Tuning a nanobody against a DUF305 domain-containing protein

The target, a DUF305 domain-containing protein from Candidatus Saccharibacteria: MMDHSAMGMMDEMAGMNSALEGKTGDEFDKAFIEQMIMHHQSAIDMAVPGEKNAQHQELKDLTKAVVSAQTQEIKQMKQWQKDWVYEN

The starting nanobody, numbered sequentially rather than by an antibody scheme: QVQLVESGGGLVQPGGRLRLSCAASGFTFSTALMQWYRQSPGTERELVAAIFSDGDVIDYGDSVKGRFTISRDNAKTTVYLEMNSLKPEDTATYYCSAIAGYKRYWGRGTQVTVSS

The two are predicted to dock like this:
């Protein structure tokens, strides 16, 4: 039986797609950026163990690059939220 | 059980310096990505600095680059934030954060107030 945390993660994936459904213009841009920031945070969490757990150096390098690049992308997307006055 | 305990905050004058420490326990520190965040009232937490387990620095927030330095001591399971040339806009609660075991953990924070 899945614990409560695992069921919550499955709901998050489904909610991510439905959060964009039917949205256009500013509603789309706001929702997309919010979802993409959350997705990047999850990708960073997944990639951090790669330095230790990955077998192949190419994957160690890739996961480190993912952490670095997606950290910068979150910073940029948060700046867009400010610039577009989505947070005030 | 994971614990992150920040210390070193306080009241300092503009142009001053502080060194924050974050003592970590309850997870394998040597494989964790460590971060400092800060939050002012009425704002979201913002990333201040992040450092890989091997000591490579990932990023600094644009407003602190050149003034703040993140470092870590894996033997002491401690991460540091050296803050120089402090400005009133650096006033915030500073939080230690760890990514370990596919989870994010947060400390309780330490207050830094920069005022004359």

The site is a helical surface. The binder's CDR3 lies against target Q41, D45, M46, V48 and P49, while CDR1 touches V48 and K52. CDR2 and the adjoining framework meet E51 and a stretch running from K64 to K75. All structures and binding effects here are computed predictions, not laboratory measurements.

The first variant is F52H, in CDR2, where the phenylalanine packs against target K64 and V67. It is predicted to bind far more weakly than the starting design. No reliable pose emerges, so the contacts cannot tell us why, and the phenylalanine stays.

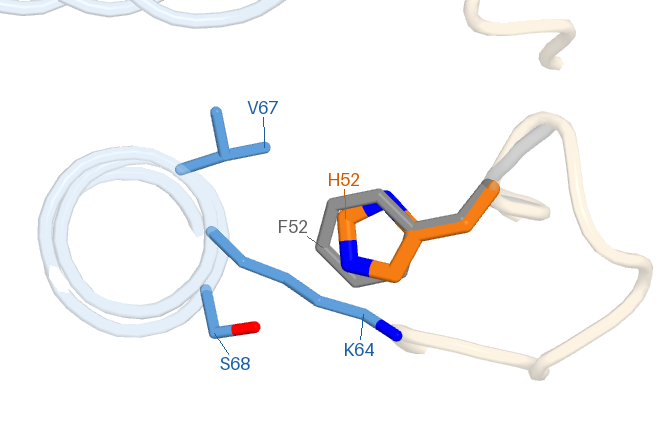
F52H laid onto the earlier pose near target K64, V67 and S68, with the old side chain gray, the new one orange and target residues blue. Here and below, any dashes link polar atoms that lie close in one sampled model; the discussion ignores those that don't recur across predictions.

D54G removes a CDR2 aspartate that forms a salt bridge with target K64 but also sits near the like-charged E51. The variant likely ranks below the starting design. Glycine only grazes E51, and binder R104 loses its packing on Q41. The bridge seems to be worth more than the repulsion costs.

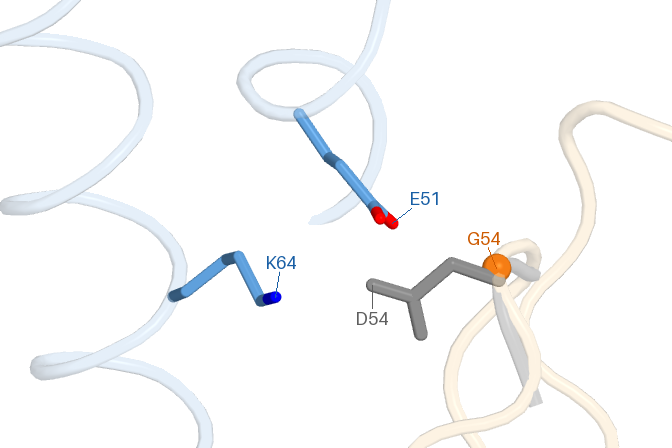
D54G beside target E51 and K64.

R104Q replaces a CDR3 arginine that packs against target Q41 and D45 and pairs with the charge of D45. This is likely a wash. Glutamine hardly reaches D45, and binder Y60 loses its backbone hydrogen bond to K75. The contacts do not explain why these losses go unpunished, and the arginine is retained.

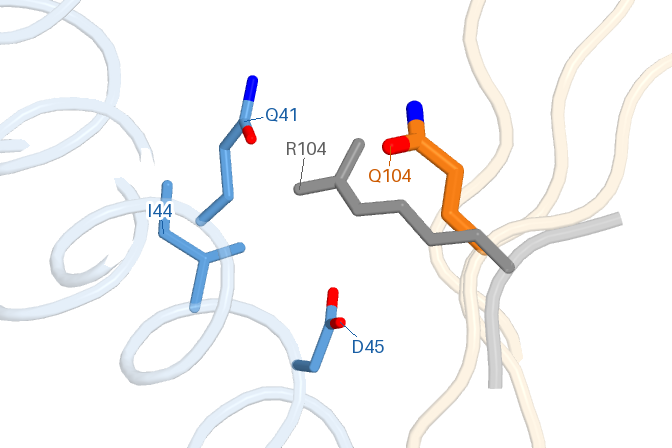
R104Q with target Q41, I44 and D45.

I99S, also in CDR3, changes an isoleucine that rests on target D45 and V48. The predicted interface is better than that of the starting design. Serine hydrogen-bonds to D45, probably suiting a carboxylate better than a hydrocarbon does. Binder D59 loses a hydrogen bond to Q72, but L33 now reaches V67 and I58 reaches S68, as though the smaller residue lets the surfaces settle together. This becomes the best design so far, and subsequent variants carry S99.

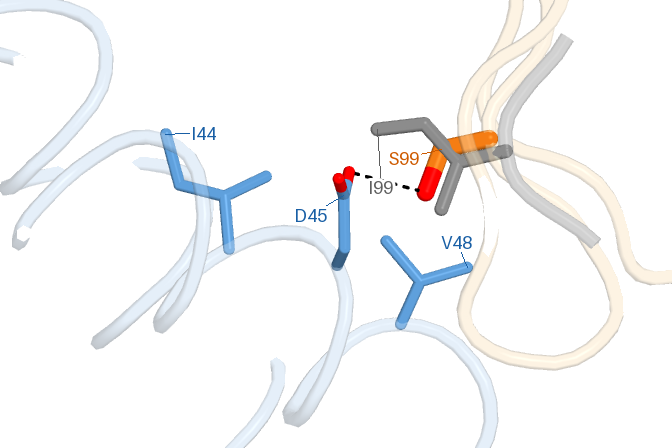
I99S with target I44, D45 and V48.

R104Q is tried on this new background, where the arginine hydrogen-bonds to target Q41 as well as bridging to D45. Against the best design so far, it loses on predicted affinity. Glutamine merely packs on Q41, and new backbone hydrogen bonds from the framework to K78 and E87 do not compensate. The arginine's value apparently depends on its surroundings, since the same substitution was neutral alongside I99.

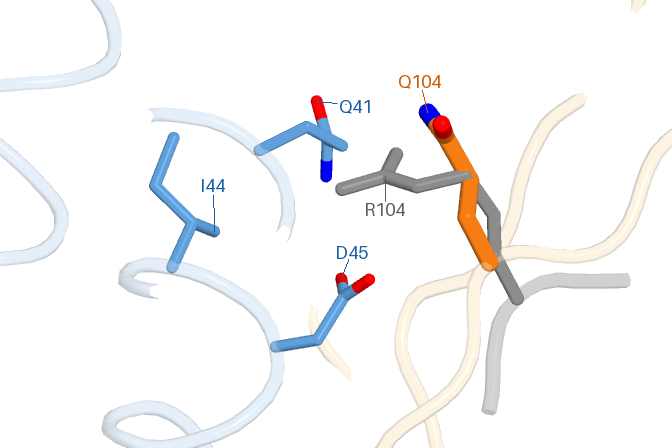
R104Q on the S99 background, near target Q41, I44 and D45.

Y102W enlarges the CDR3 aromatic that lies on target M46 and P49. The variant is expected to bind more weakly than the best design so far. Tryptophan touches the same two residues, so the extra ring gains no partner, though the contacts alone do not account for the loss.

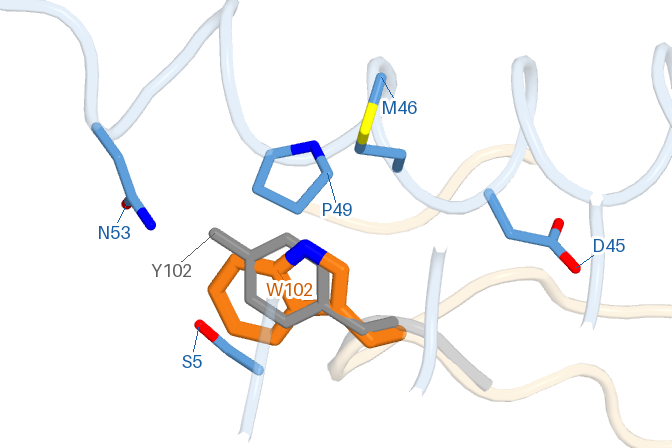
Y102W among target S5, D45, M46, P49 and N53.

D54F puts a ring in place of the aspartate that bridges to target K64 near E51. With it, the binder likely ranks below the best design so far. Phenylalanine packs against both residues, but binder S53 loses its hydrogen bond to E51, D56 its bridge to K64, and D59 its packing on Q72. Hydrophobic contact looks a poor exchange for this polar network.

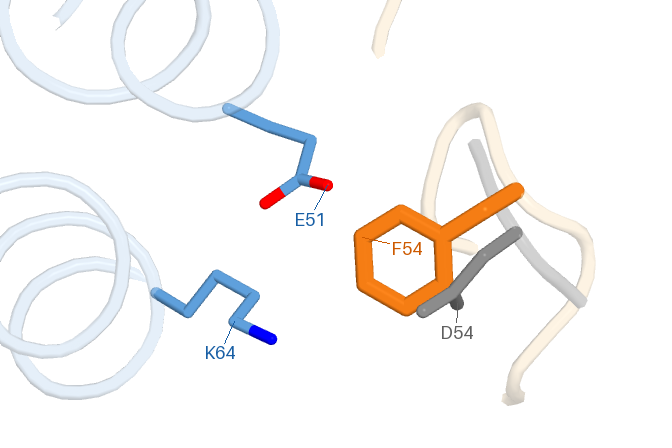
D54F beside target E51 and K64.

D59K reverses the charge of a CDR2 residue that packs on target Q72 and K75 and forms a salt bridge with the latter. It is likely a major setback. The modelling finds no convincing pose, but turning an ion pair into two facing lysines is a plausible cause.

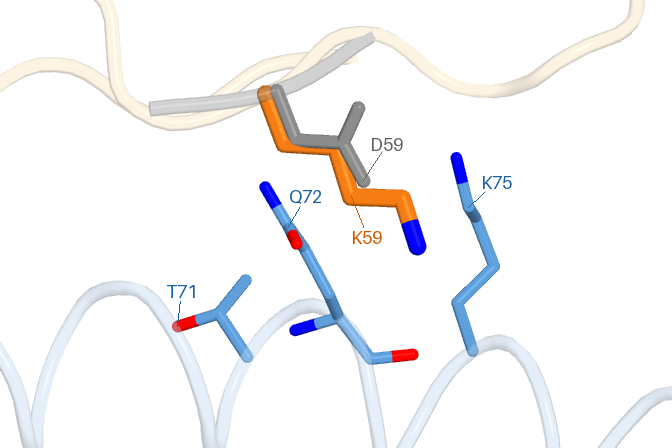
D59K laid onto the earlier pose, with target T71, Q72 and K75.

D54G returns, now alongside S99, again removing the aspartate next to target K64 and E51. The predicted interface is worse than that of the best design so far. Glycine makes no lasting contact, and the same result on two backgrounds strengthens the case for the K64 bridge.

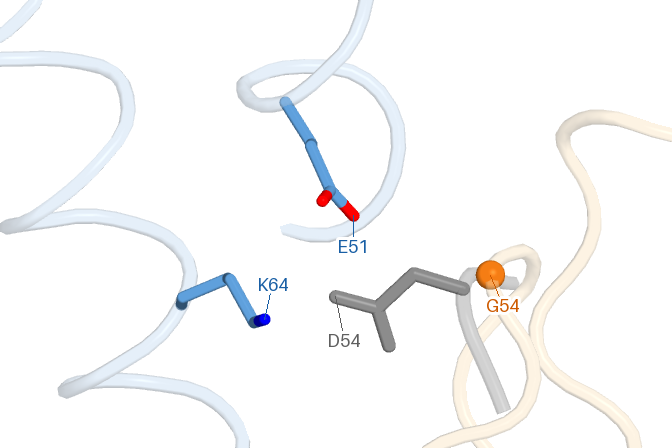
D54G on the S99 background, beside target E51 and K64.

D54E/Y102S lengthens the acid that pairs with target K64 and removes the ring covering M46 and P49. The variant loses on predicted affinity to the best design so far. E54 bridges to K52 instead and remains close to E51, while S102 only brushes S5, D45, M46 and P49. Either the switched partner or the lost packing could be responsible, and the pair does not separate them.

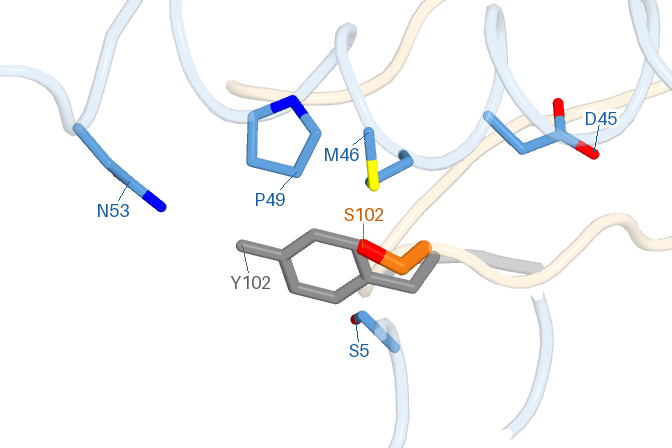
The Y102S substitution among target S5, D45, M46, P49 and N53.

K103Y/R104S changes neighbours in CDR3: a lysine with no persistent target contact, and the arginine engaging Q41 and D45. The variant is predicted to bind more weakly than the best design so far. Y103 skims D45, and S104 hydrogen-bonds to Q41 and D45, but the salt bridge to D45 is gone, as is one between binder E46 and target K82. Neutral hydrogen bonds may not replace those charge pairs, although neither substitution is tested alone.

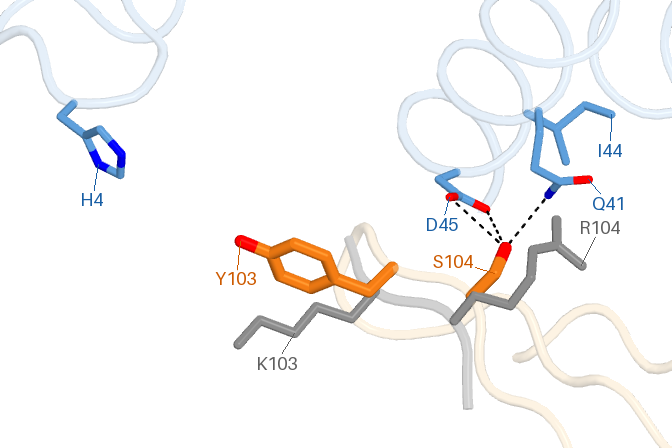
K103Y/R104S with target H4, Q41, I44 and D45.

S99T adds a methyl group to the serine that hydrogen-bonds to target D45. The binder likely ranks below the best design so far. Threonine packs on D45 and V48, as isoleucine did, and makes no hydrogen bond despite its hydroxyl. The branch probably prevents the geometry that serine achieves.

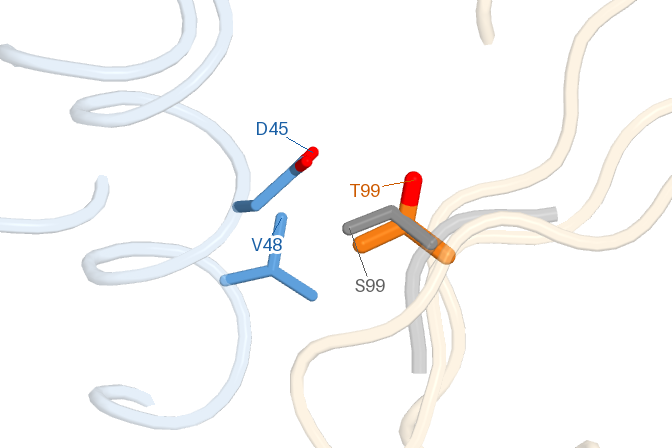
S99T beside target D45 and V48.

I58N/K103H replaces the CDR2 isoleucine lying on target S68 and T71, together with the uninvolved CDR3 lysine. The pair is likely a wash and is not carried forward. N58 hydrogen-bonds to both hydroxyl-bearing residues, while H103 scarcely meets D45. This patch may accept polar bonding as readily as packing, unless the two substitutions offset each other.

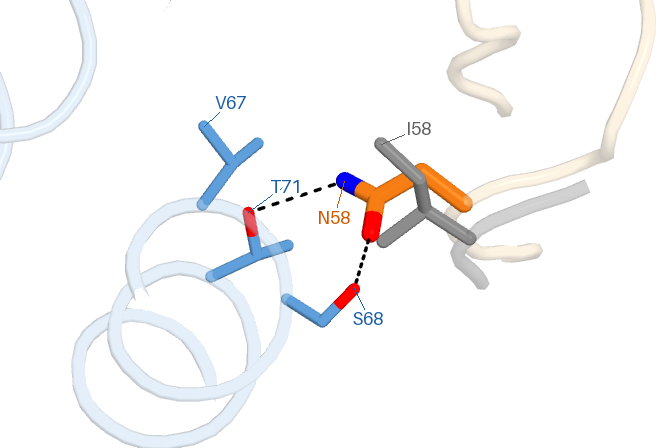
The I58N substitution with target V67, S68 and T71.

Y102R exchanges the ring on target M46 and P49 for a flexible, charged chain. The predicted interface is poorer than that of the best design so far. Arginine keeps M46 but misses P49, and the contacts of binder L33 with V67 and I58 with S68 disappear. Tyrosine's flat face presumably fits this nonpolar patch better.

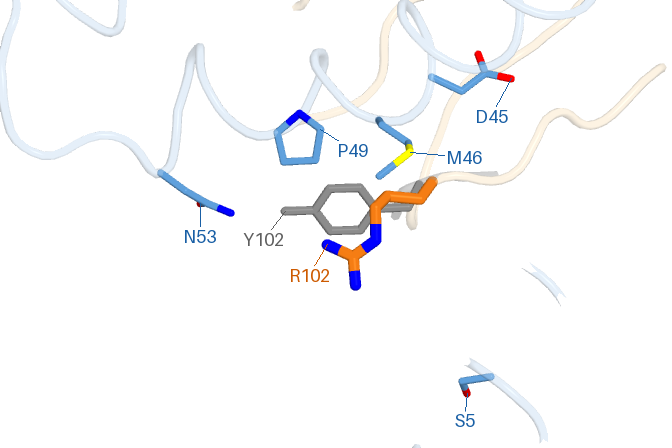
Y102R among target S5, D45, M46, P49 and N53.

F52M replaces the phenylalanine, which on this background packs against target K64, V67 and S68. The variant ties on predicted affinity with the best design so far and is not kept. Methionine still covers K64 and V67, and binder I58 picks up V67 too, suggesting that an aromatic ring is not essential here.

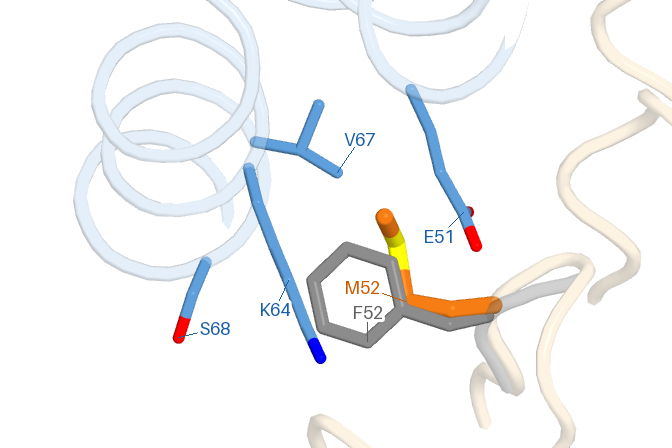
F52M with target E51, K64, V67 and S68.

S99Q puts a longer polar side chain where serine bonds to target D45. The variant is expected to bind far more weakly than the best design so far. Glutamine packs on D45 and V48 without the hydrogen bond, and the L33 and I58 contacts that arrived with serine are lost. Polarity alone seems insufficient, and the residue probably has to be small as well.

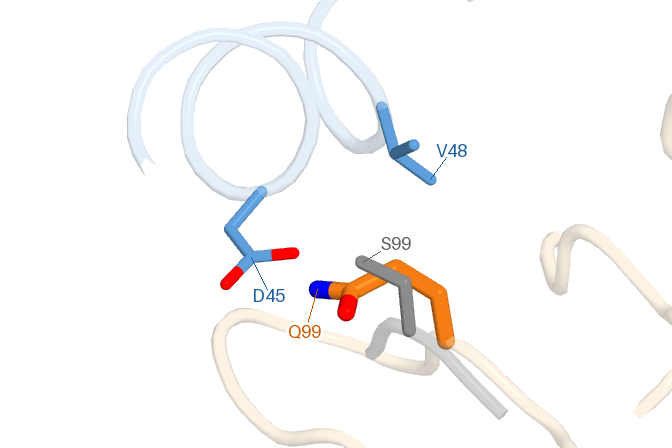
S99Q beside target D45 and V48.

S53P removes the CDR2 hydroxyl that hydrogen-bonds to target E51. The binder likely ranks alongside the best design so far, so serine stays. Proline has no stable target contact, but binder D54 is also no longer close to E51. Losing a bond and easing a repulsion may roughly cancel.

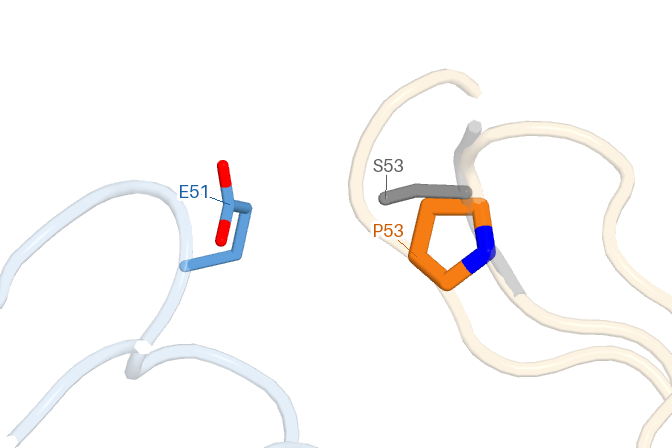
S53P near target E51.

D59N neutralizes the aspartate that lies on target Q72 and bridges to K75, while keeping nearly the same shape. This is likely a severe setback. Asparagine makes only glancing contact with Q72, and binder L33 and I58 lose V67 and S68 respectively. Taken with D59K, this points to the negative charge itself as what holds this part of the interface.

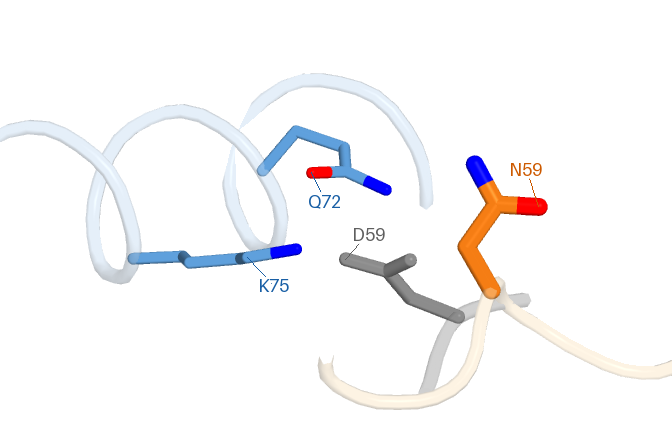
D59N with target Q72 and K75.

F52H/D56E changes two CDR2 residues: the phenylalanine on target K64, V67 and S68, and an aspartate bridging to K64. The predicted interface is better than that of the best design so far, and both substitutions are kept. H52 preserves the packing on K64 and V67 and hydrogen-bonds to S68, while E56 maintains the salt bridge. The new bond or the longer acid may help, but neither can take the credit alone. F52H by itself fared very badly in the starting design, so its effect seems to depend on E56, S99 or both.

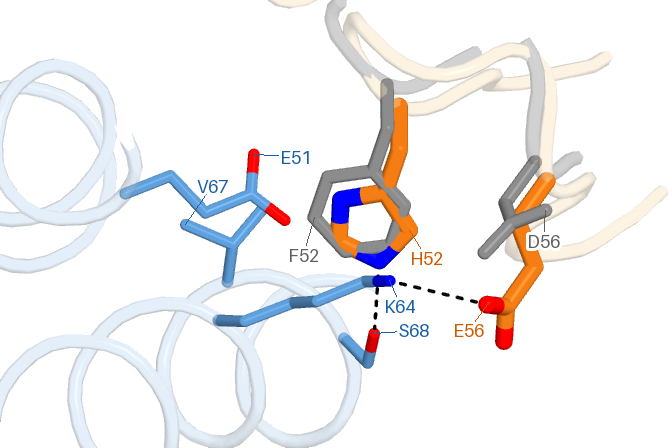
F52H/D56E with target E51, K64, V67 and S68.

The best design overall carries F52H/D56E/I99S. It is predicted to bind far better than the start, with moderate confidence in the modelled interface.

Its sequence: QVQLVESGGGLVQPGGRLRLSCAASGFTFSTALMQWYRQSPGTERELVAAIHSDGEVIDYGDSVKGRFTISRDNAKTTVYLEMNSLKPEDTATYYCSASAGYKRYWGRGTQVTVSS

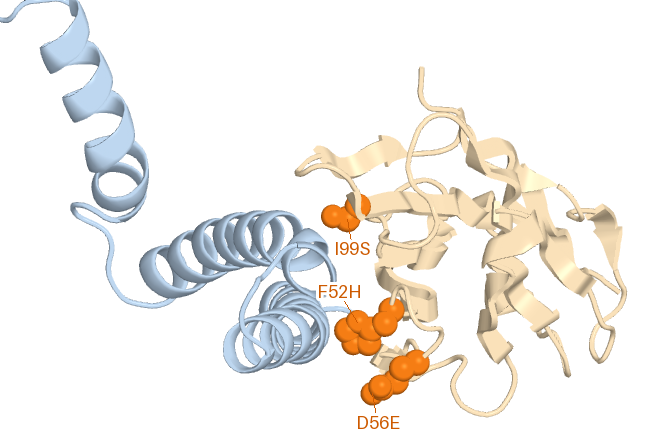
The final complex, with the target pale blue, the binder pale orange and side chains that differ from the start as orange spheres.

For this target, the predictions favor acidic CDR2 residues facing the lysines. Binder D59 against target K75 is the clearest requirement, since neutralizing or reversing it is very costly. Target K64 is best met by D54, despite the nearby E51, together with an acid at binder position 56. Glycine and phenylalanine at 54 are both disfavored.

In CDR3, the predictions favor a small hydrogen-bonding serine at 99 against target D45, with R104 supplying a salt bridge to the same residue. Larger side chains at 99 are best avoided, even threonine. Target M46 and P49 prefer tyrosine at 102 over tryptophan or arginine. Binder position 52 needs to cover target K64 and V67, which phenylalanine and methionine do about equally, while histidine is favored only in the company of E56 and S99. Positions 53 and 58 appear more forgiving, though 58 was changed only as part of a pair.